# Reshaping a nanobody's CDR loops against an Hsp90 ATPase activator homologue domain

The target is the Activator of Hsp90 ATPase homologue 1/2-like C-terminal domain-containing protein from Psychromicrobium, numbered sequentially as shown: MATHSIGTIQTEGETKWLVLERQLSGSKEATWRAITDPALLDRFIGRWEGDPSSGEVSFFMTAEGSTEASTYRVLECSPTEKLIVESDFMGTVWHLQLTVQDNGGASSLRFAQRIDDGITLSDVGPGWEYYLDRLVAVESGESVDSIVWDDYYPSAAYQALQG

The starting binder is a nanobody, also numbered sequentially rather than by an antibody scheme: DVQLVESGGGSVQAGGSLRLSCAASGKTSKIRAMGWFRQAPGKEREGVAAGRMYGDSPYYADSVKGRFTVSLDNAENTVYLQMNSLKPEDTALYYCAASTPIFGQLSKPESYQYWGQGTQVTVSS

Computed backbone of the complex, before any changes:
């Protein structure tokens, strides 16, 4: 059940971002491992394969049963702090930034997606609310099965942000 | 594990109308979008119209906007395509498709994991 405020639209110059934030009970190091270790990431969204030092990885959306990889370029990887990745997903650019910060021994995660042409907020927003709540569940030792897609979509709030 | 059955194709004169339907059966709870694609002889398959289950922002190809309407009956896992003001250029084999990814793109055939056998639509001048 999604019981928190939805993400926001933030503007930096001419660029608009969908921004979602979560508070996590683990340290920033633990949260960093949850979003970068292929086995831990696979607990809530999917796994990547390949060598990040080459600048690209293959990502499999295993949470949705996909066997087809998406290529993600690794634009920045600052351990325990910031990850920037980008994919050309079917002609639409997906530019994602994840920032992890210490929060009194726990951590906070800021997820930001650049709103490029072709991004439909009323679809993409609920998707990230769902996957980030699955991350929170895994990190707190709860089952991802308690996070149910039908509770997230359709979203009147995201439809309103879409306009 | 998901099966799609189309119906409603046929022959019609230009300016006429047809209504296609497609019912999904099997493991339908994982379906997040349904839509229609078409393929004319010698051409690549193209997206026509699609919608997300319970969504309100359907996709339409530019060539059919204003003439075709896609609708979904979520309770029956059925997608419809109302085709009005048909043109000879609309002649094609029309495929129903179903998509399971949350982040799937409605217009892209690569986002669809399940496909029907197709139903022929022929528009004569």
């Amino acid at each position: 059940m999604a019981t928190h405020s939805i993400g926001t639209i933030q503007t930096e110059g001419e660029t608009k971002w969908l921004v979602l934030e979560r508070q996590l009970s683990g340290s920033k190091e633990a949260t960093w491992r949850a979003i970068t270790d292929p086995a831990l990431l696979d607990r809530f969204i999917g796994r990547w394969e390949g060598d990040p030092s080459s600048g690209e990885v293959s990502f499999f959306m295993t949470a949705e049963g996909s066997t087809e990889a998406s290529t993600y370029r690794v634009l920045e990887c600052s351990p325990t702090e910031k990850l920037i990745v980008e994919s050309d997903f079917m002609g639409t650019v997906w530019h994602l930034q994840l920032t992890v910060q210490d929060n009194g021994g726990a951590s906070s995660l800021r997820f930001a997606q650049r709103i490029d042409d072709g991004i439909t907020l009323s679809d993409v927003g609920p998707g990230w609310e769902y996957y980030l709540d699955r991350l929170v569940a895994v990190e707190s030792g709860e089952s991802v099965d308690s996070i149910v897609w039908d509770d997230y979509y359709p979203s009147a709030a995201y439809q309103a942000l879409q306009g | 594990d998901v099966q799609l059955v189309e119906s409603g194709g046929g022959s019609v004169q230009a300016g006429g109308s047809l209504r296609l339907s497609c019912a999904a059966s099997g493991k339908t709870s994982k379906i997040r979008a349904m839509g229609w694609f078409r393929q004319a002889p010698g051409k690549e398959r193209e997206g026509v119209a699609a919608g997300r289950m319970y969504g309100d922002s359907p996709y339409y190809a530019d060539s059919v906007k204003g003439r075709f309407t896609v609708s979904l009956d979520n309770a029956e896992n059925t997608v419809y395509l109302q085709m009005n003001s048909l043109k000879p250029e609309d002649t094609a084999l029309y495929y129903c498709a179903a998509s399971t990814p949350i982040f799937g793109q409605l217009s892209k055939p690569e986002s669809y994991q399940y496909w029907g056998q197709g139903t022929q639509v022929t528009v004569s001048s």

The structures described here are computed models, and every statement about binding rests on calculated interface scores, not on laboratory measurements.

## CDR2 at position 53

The first candidate carried M53K in CDR2, and the mutation was expected to help binding. M53 sat at the edge of the interface, with only slight contact to the target's Y153, and K53 was placed much the same way. The swap replaced a hydrophobic side chain with a positively charged one, but no new contact from the lysine accounts for the gain. Elsewhere, the binder's D56 now packed against the target's Q159, while E110 lost its packing on M90. The contacts therefore leave the result largely unexplained. K53 entered the working design.

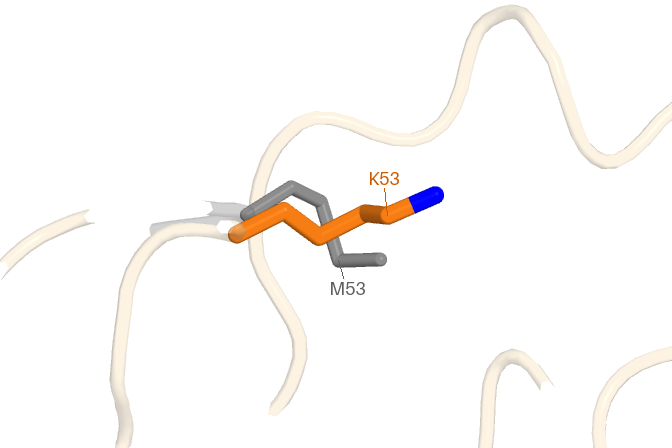
Close-up of M53K, with the old side chain in gray and the new one in orange; target residues would be blue, but none lies close enough to be drawn. These views use one predicted model apiece and draw its polar contacts as dashes; only those that persist from model to model count as bonds in the text.

## The CDR3 stretch facing E64

P101A/I102V changed two neighbouring residues in CDR3, and together they gave a predicted gain in affinity. Residue 101 only grazed the target's E64, before and after. Residue 102 mattered more: its backbone hydrogen-bonded to E64 and its side chain packed among E64, Y130, Y131 and W149. V102 kept all of that and added contact with G127. Nearby, the side chain of T100 gained a hydrogen bond to the backbone of E64, and the backbone of F103 gained one to E64, while D56 lost its packing on Q159. The smaller side chains may have let this stretch settle closer to the target, though the two mutations were not tested apart. Both were kept.

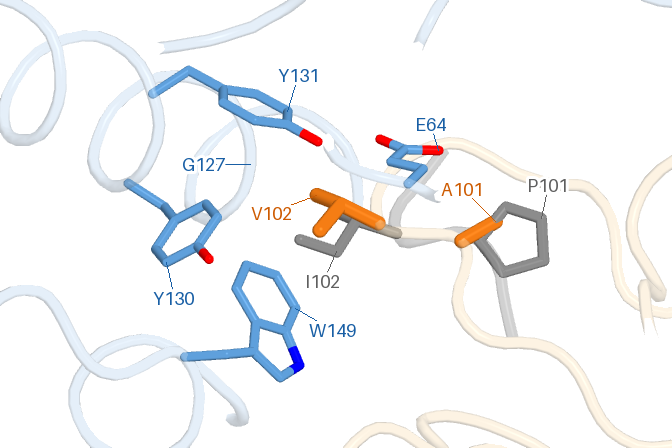
Close-up of P101A/I102V, with the target's E64, G127, Y130, Y131 and W149.

## The CDR2 tip at 54 and 55

Y54F/G55N, at the tip of CDR2, was predicted to weaken binding relative to the working design. Y54 had made only light contact with the target's P154, and G55 was similarly peripheral to Y153. The replacements did more on paper: F54 packed against P154, and N55 both packed on Y153 and hydrogen-bonded to it. The added contacts evidently did not pay for themselves in the prediction, and nothing in the modelled interface shows why. Neither mutation was adopted.

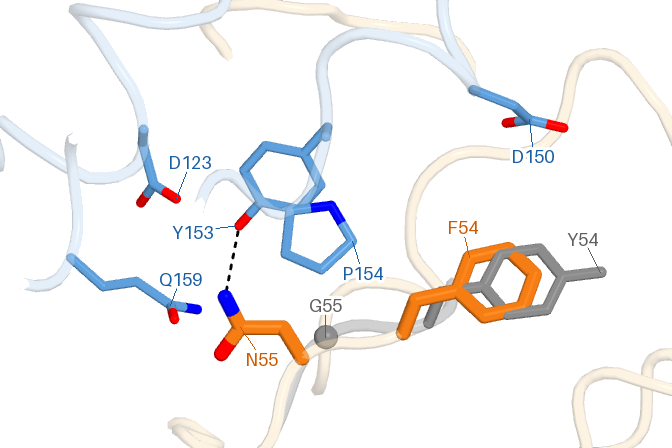
Close-up of Y54F/G55N, with the target's D123, D150, Y153, P154 and Q159.

Y54G, tested alone, left predicted affinity about the same. Glycine removes the whole aromatic side chain, yet the loop still lay lightly against P154 and now also touched Y153. The likely reading is that the tyrosine had been contributing little. With no gain to justify the change, the working design kept Y54.

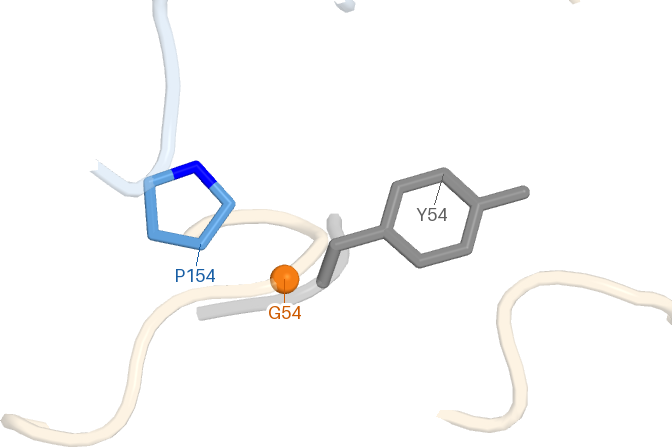
Close-up of Y54G, with the target's P154.

## CDR1 at 32 and the far end of CDR3

R32Y/S111Q paired a CDR1 mutation with one late in CDR3, and predicted affinity fell sharply. In the working design R32 packed on the target's W149 and hydrogen-bonded to Y130. Y32 preserved the packing but lost the hydrogen bond, along with the arginine's positive charge. In CDR3, S111 had only brushed M90, whereas Q111 packed on it. The lost polar contact at position 32 is a plausible cause, but the glutamine may share the blame. The working design was unchanged.

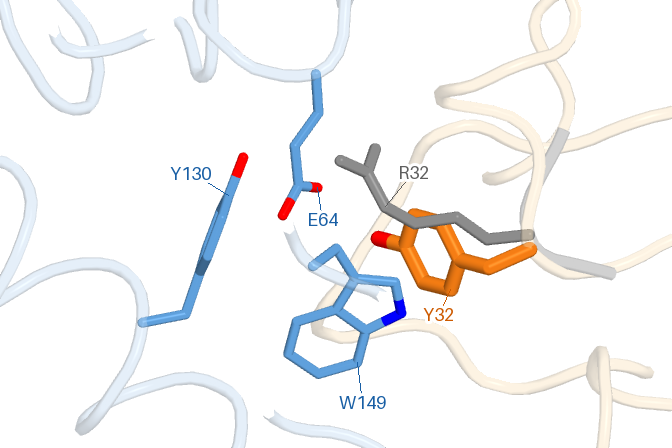
Close-up of R32Y, with the target's E64, Y130 and W149.

## CDR3 at 104, 105 and 113, with Y54G

Y54G/Q105F/Q113N combined the glycine at the CDR2 tip with two CDR3 mutations, and no real change in binding was predicted. Q105 had used its side chain to hydrogen-bond to the backbone of M90 and to T92, while also packing on M90. F105 gave up both hydrogen bonds and packed on F89 and M90 instead. N113 stayed at the margin near E64 and G65, as Q113 had. Hydrophobic contact may have made up for the lost polar contact at 105. The candidate was set aside.

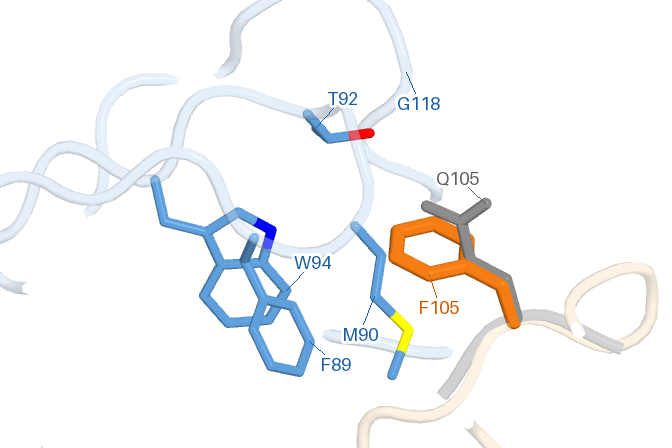
Close-up of Q105F, with the target's F89, M90, T92, W94 and G118.

Y54G/G104L/Q113N kept two of those mutations but left Q105 alone and changed G104 instead, and this combination was predicted to strengthen binding. G104 had no steady contact with the target; L104 reached F89 and M90, though only lightly. Q105 now hydrogen-bonded to the backbone of F89, and N113 remained peripheral, close to E64. Since Y54G alone had made little difference, a modest hydrophobic contribution from L104 is a reasonable suspicion, but no candidate tested it by itself. All three mutations joined the working design.

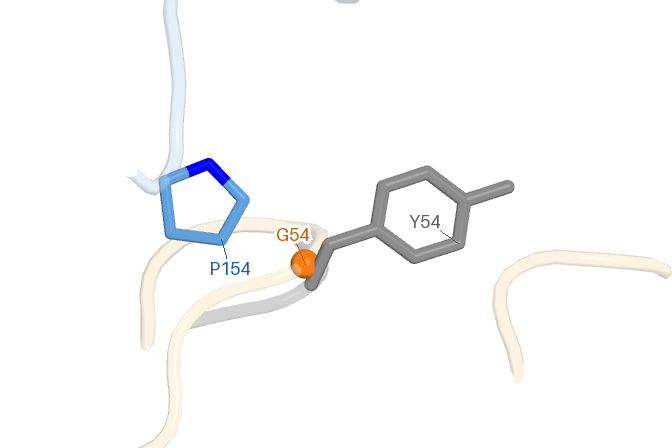
Close-up of Y54G, with the target's P154.

## CDR2 at 55 and 56, with S111

G55D/D56N/S111D was expected to reduce affinity by a wide margin. D55 gained a hydrogen bond to the target's Y153, but N56 lost the slight contact D56 had made with Q159, and D111 no longer reached M90. The larger losses were in CDR3: the backbone hydrogen bond from F103 to E64 disappeared, as did the side-chain hydrogen bonds from Q105 to T92 and to the backbone of F89. One new polar contact in CDR2 probably could not offset those, although the contacts cannot say which mutation caused them. None was carried forward.

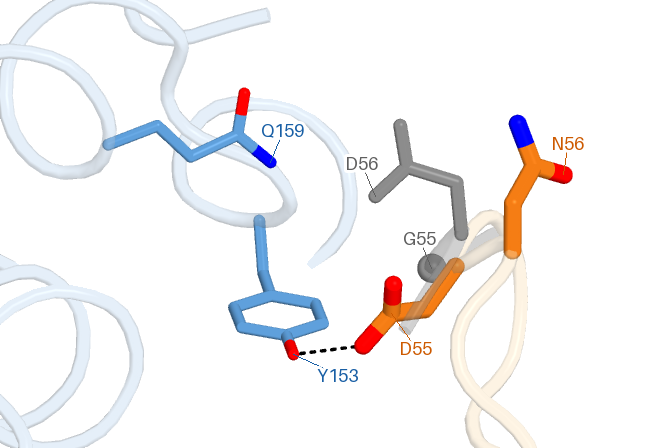
Close-up of G55D/D56N, with the target's Y153 and Q159.

## The aromatic contact at F103

F103H/S111P, both in CDR3, brought a large predicted loss. F103 was the most heavily engaged binder residue, packing on M61, F89, W94, V124, G127, W128 and Y131. H103 kept only W94, V124, G127 and W128, and though it hydrogen-bonded to the backbone of V124, the backbone bond to E64 was gone. Q105 also exchanged its bonds to T92 and the backbone of F89 for one to the backbone of M90. P111, meanwhile, packed on M90. Histidine is smaller and more polar than phenylalanine, which probably suits these mostly hydrophobic neighbours less well, but S111P may also have contributed. The working design kept F103 and S111.

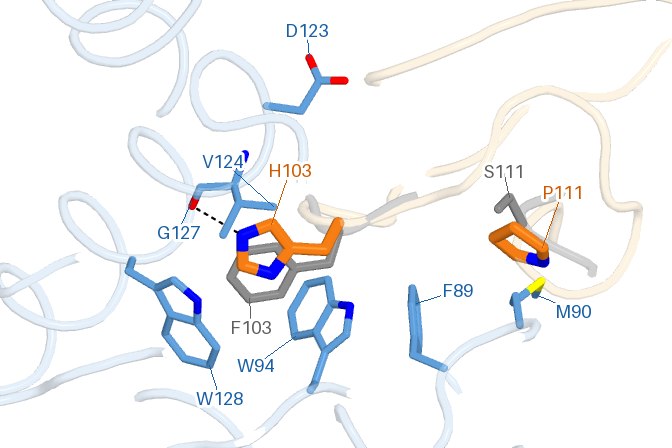
Close-up of F103H/S111P, with the target's F89, M90, W94, D123, V124, G127 and W128.

## The charged contact at R52

R52G, a single mutation in CDR2, was predicted to weaken binding severely. R52 formed a salt bridge with the target's D123 and packed on both D123 and Y153; G52 made no steady contact at all. The hydrogen bond from Q105 to T92 was lost as well. Because nothing else was mutated, this is the clearest evidence that the arginine matters in the model, probably through its charge and its length. R52 stayed.

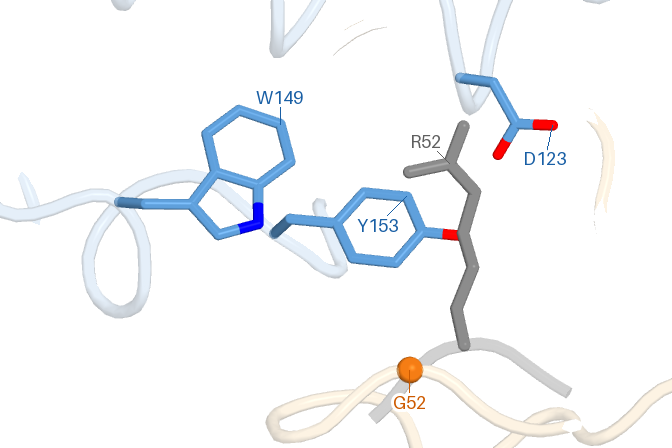
Close-up of R52G, with the target's D123, W149 and Y153.

R52K/A101E/N113R also came out far weaker in the prediction. K52 preserved the salt bridge with D123 and the packing on Y153, but not the packing on D123. R113 gained packing on G65 and a hydrogen bond to its backbone. E101, by contrast, placed a negative charge close to the target's own negative E64, and Q105 lost its bonds to T92 and the backbone of F89. Repulsion between E101 and E64 is a likely contributor, but the test does not show whether lysine alone would be tolerated at 52. The working design stood.

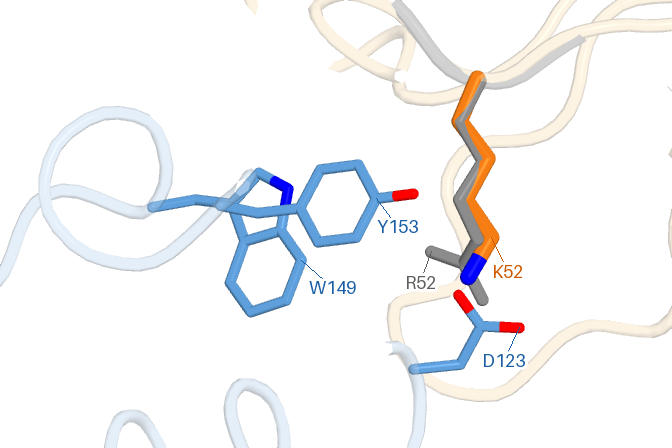
Close-up of R52K, with the target's D123, W149 and Y153.

## Charge and size at 53, 104 and 111

K53E/L104R/S111G was expected to hurt binding badly, and the binder was also modelled in a different pose. E53 now lay near M90 instead of Y153, R104 near E64 instead of F89 and M90, and G111 had no steady contact. With the whole arrangement moved, comparing side chains one by one explains little. Reversing the charge at 53 and putting a charge in place of the hydrophobic L104 may both have disfavored the earlier pose. The working design was retained.

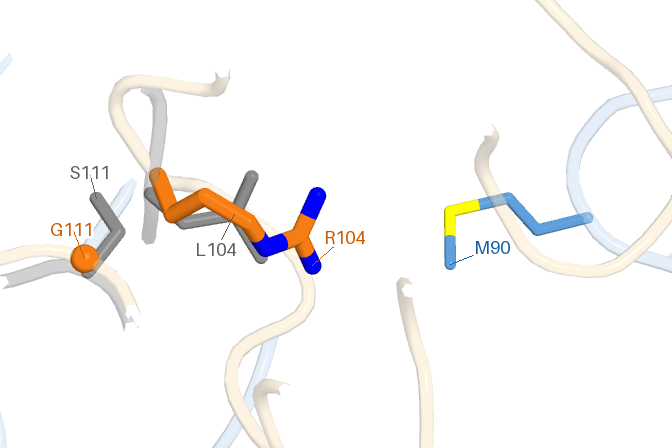
Close-up of L104R/S111G, with the old binder laid onto the new pose and the target's M90 shown.

## R52 again, with 101 and 111

For R52T/A101V/S111A, predicted affinity dropped steeply. T52 still packed on the target's Y153 but lost the salt bridge and packing with D123, as expected for a short, uncharged side chain. V101 touched E64 no more than A101 had. A111 packed on M90 and L104 packed on Y153, yet F103 lost its contact with F89 and its backbone bond to E64, and Q105 lost its bond to the backbone of F89. The missing charge at 52 is the likeliest reason, without excluding the other two mutations. Nothing was adopted.

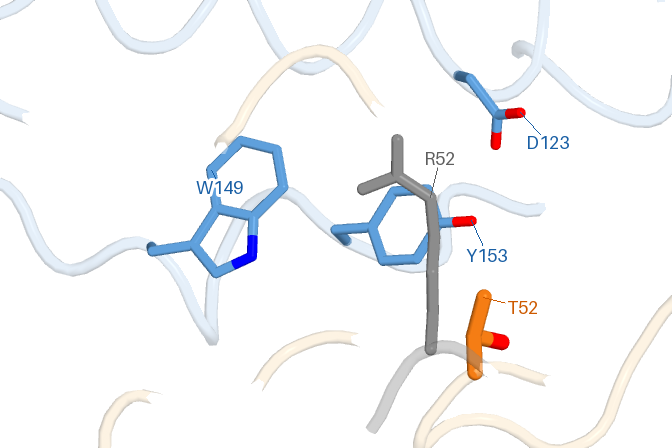
Close-up of R52T, with the target's D123, W149 and Y153.

## T100 beside E64

T100L, a lone CDR3 mutation, was predicted to bind about as well as the working design. T100 had hydrogen-bonded through its side chain to the backbone of E64; L100 packed on E64 instead. Around it, A101 also packed on E64 and the side chain of N113 picked up a hydrogen bond to that residue's backbone, while V102 lost its packing there. These exchanges plausibly balanced out. T100 was kept.

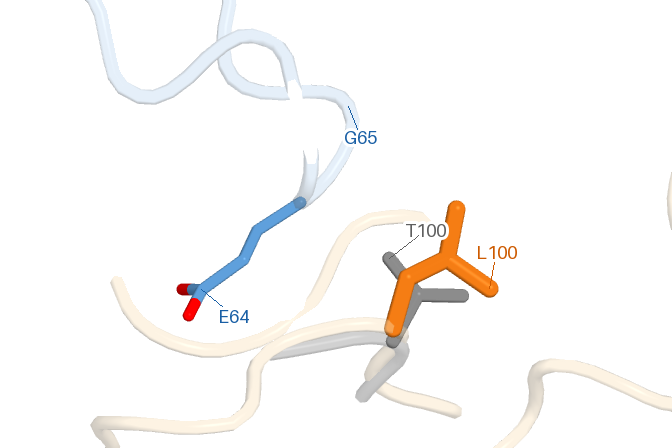
Close-up of T100L, with the target's E64 and G65.

## CDR2 at 52 and 53, with 104 and 111

R52P/S111V was expected to reduce affinity greatly. P52 packed on Y153 but, being uncharged, could not maintain the salt bridge with D123. V111 gained packing on M90, while F103 lost its backbone bond to E64 and Q105 lost its bonds to T92 and the backbone of F89. Once more, losing the arginine's charge is the probable cause, with some uncertainty left by S111V. The working design did not change.

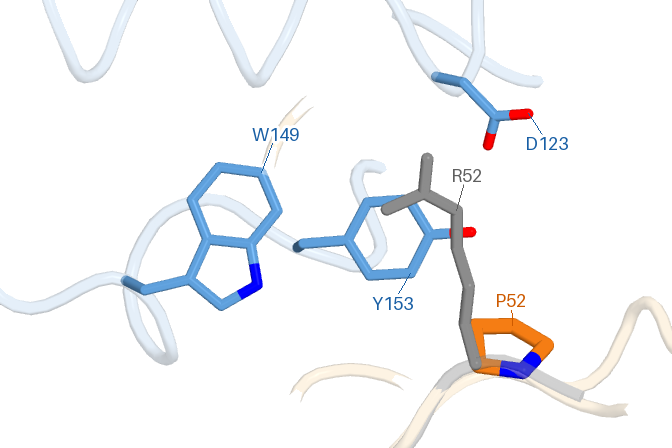
Close-up of R52P, with the target's D123, W149 and Y153.

K53F/L104M left predicted affinity essentially level. F53 stayed at the margin near Y153, and M104 touched F89 and M90 as lightly as L104 had. Q105 lost its hydrogen bond to the backbone of F89, with no visible cost. Leucine and methionine are both hydrophobic and similar in size, which may be why 104 accepted the exchange. Neither mutation was carried forward.

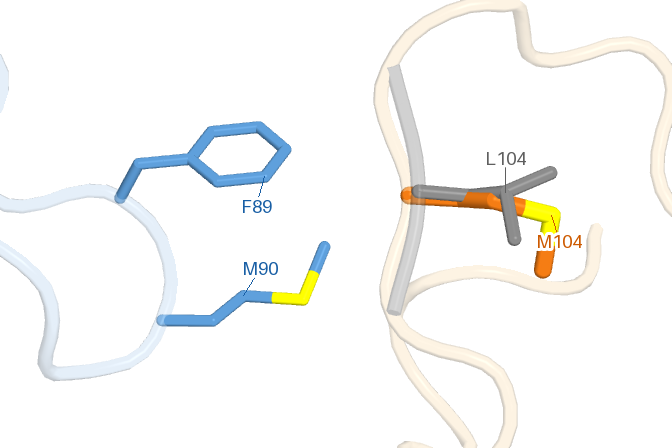
Close-up of L104M, with the target's F89 and M90.

## The resulting interface

The best design overall was the one that added Y54G/G104L/Q113N to M53K and P101A/I102V, and its predicted affinity is far above that of the starting binder: DVQLVESGGGSVQAGGSLRLSCAASGKTSKIRAMGWFRQAPGKEREGVAAGRKGGDSPYYADSVKGRFTVSLDNAENTVYLQMNSLKPEDTALYYCAASTAVFLQLSKPESYNYWGQGTQVTVSS

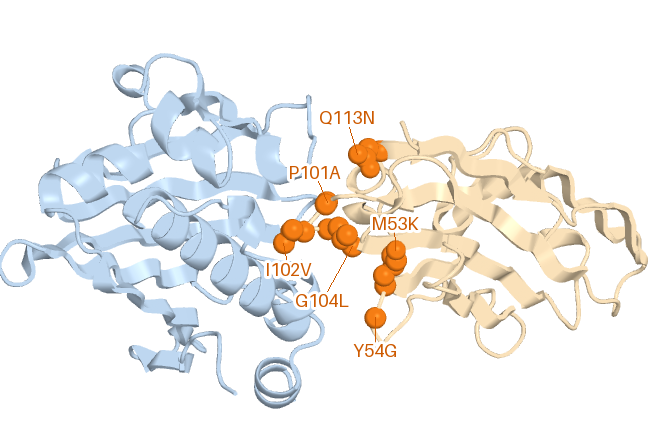
The whole final complex, with the target in pale blue, the binder in pale orange, and side chains that differ from the start as orange spheres.

## What this target wants from a binder

The predictions favor a long, positively charged side chain at 52, able to pair with the target's D123 and lie against Y153. Glycine there was costly by itself, and threonine and proline were costly in combinations. Lysine also appeared in a much weaker candidate, but beside an unfavorable E101, so it remains an open question.

Position 103 calls for a large hydrophobic aromatic that can fill the space among M61, F89, W94, V124, W128 and Y131. Histidine looked like a poor substitute, though it was tested only with S111P. Next to it, V102 suits contact with Y130, Y131 and W149 while its backbone bonds to E64. Acidic side chains near E64 are best avoided, as A101E suggests. At 100, either a hydrogen bond or hydrophobic packing appears to serve.

R32 is worth keeping for its contact with W149, although its one replacement came with S111Q. S111 itself is safest untouched: every candidate that changed it was predicted to be much weaker, even when the new residue packed on M90, but it was never changed alone.

A modest hydrophobic residue at 104 seems suitable near F89 and M90, and the polar Q105 could be exchanged for phenylalanine without clear loss in an earlier background. At the CDR2 edge, 54 tolerates glycine, and 53 accepted lysine or phenylalanine. More contact there is not automatically better: both candidates altered at G55 gained a hydrogen bond to Y153 and were still predicted to be weaker. The predictions favor protecting R52 and the F103 region first, then making small changes around them.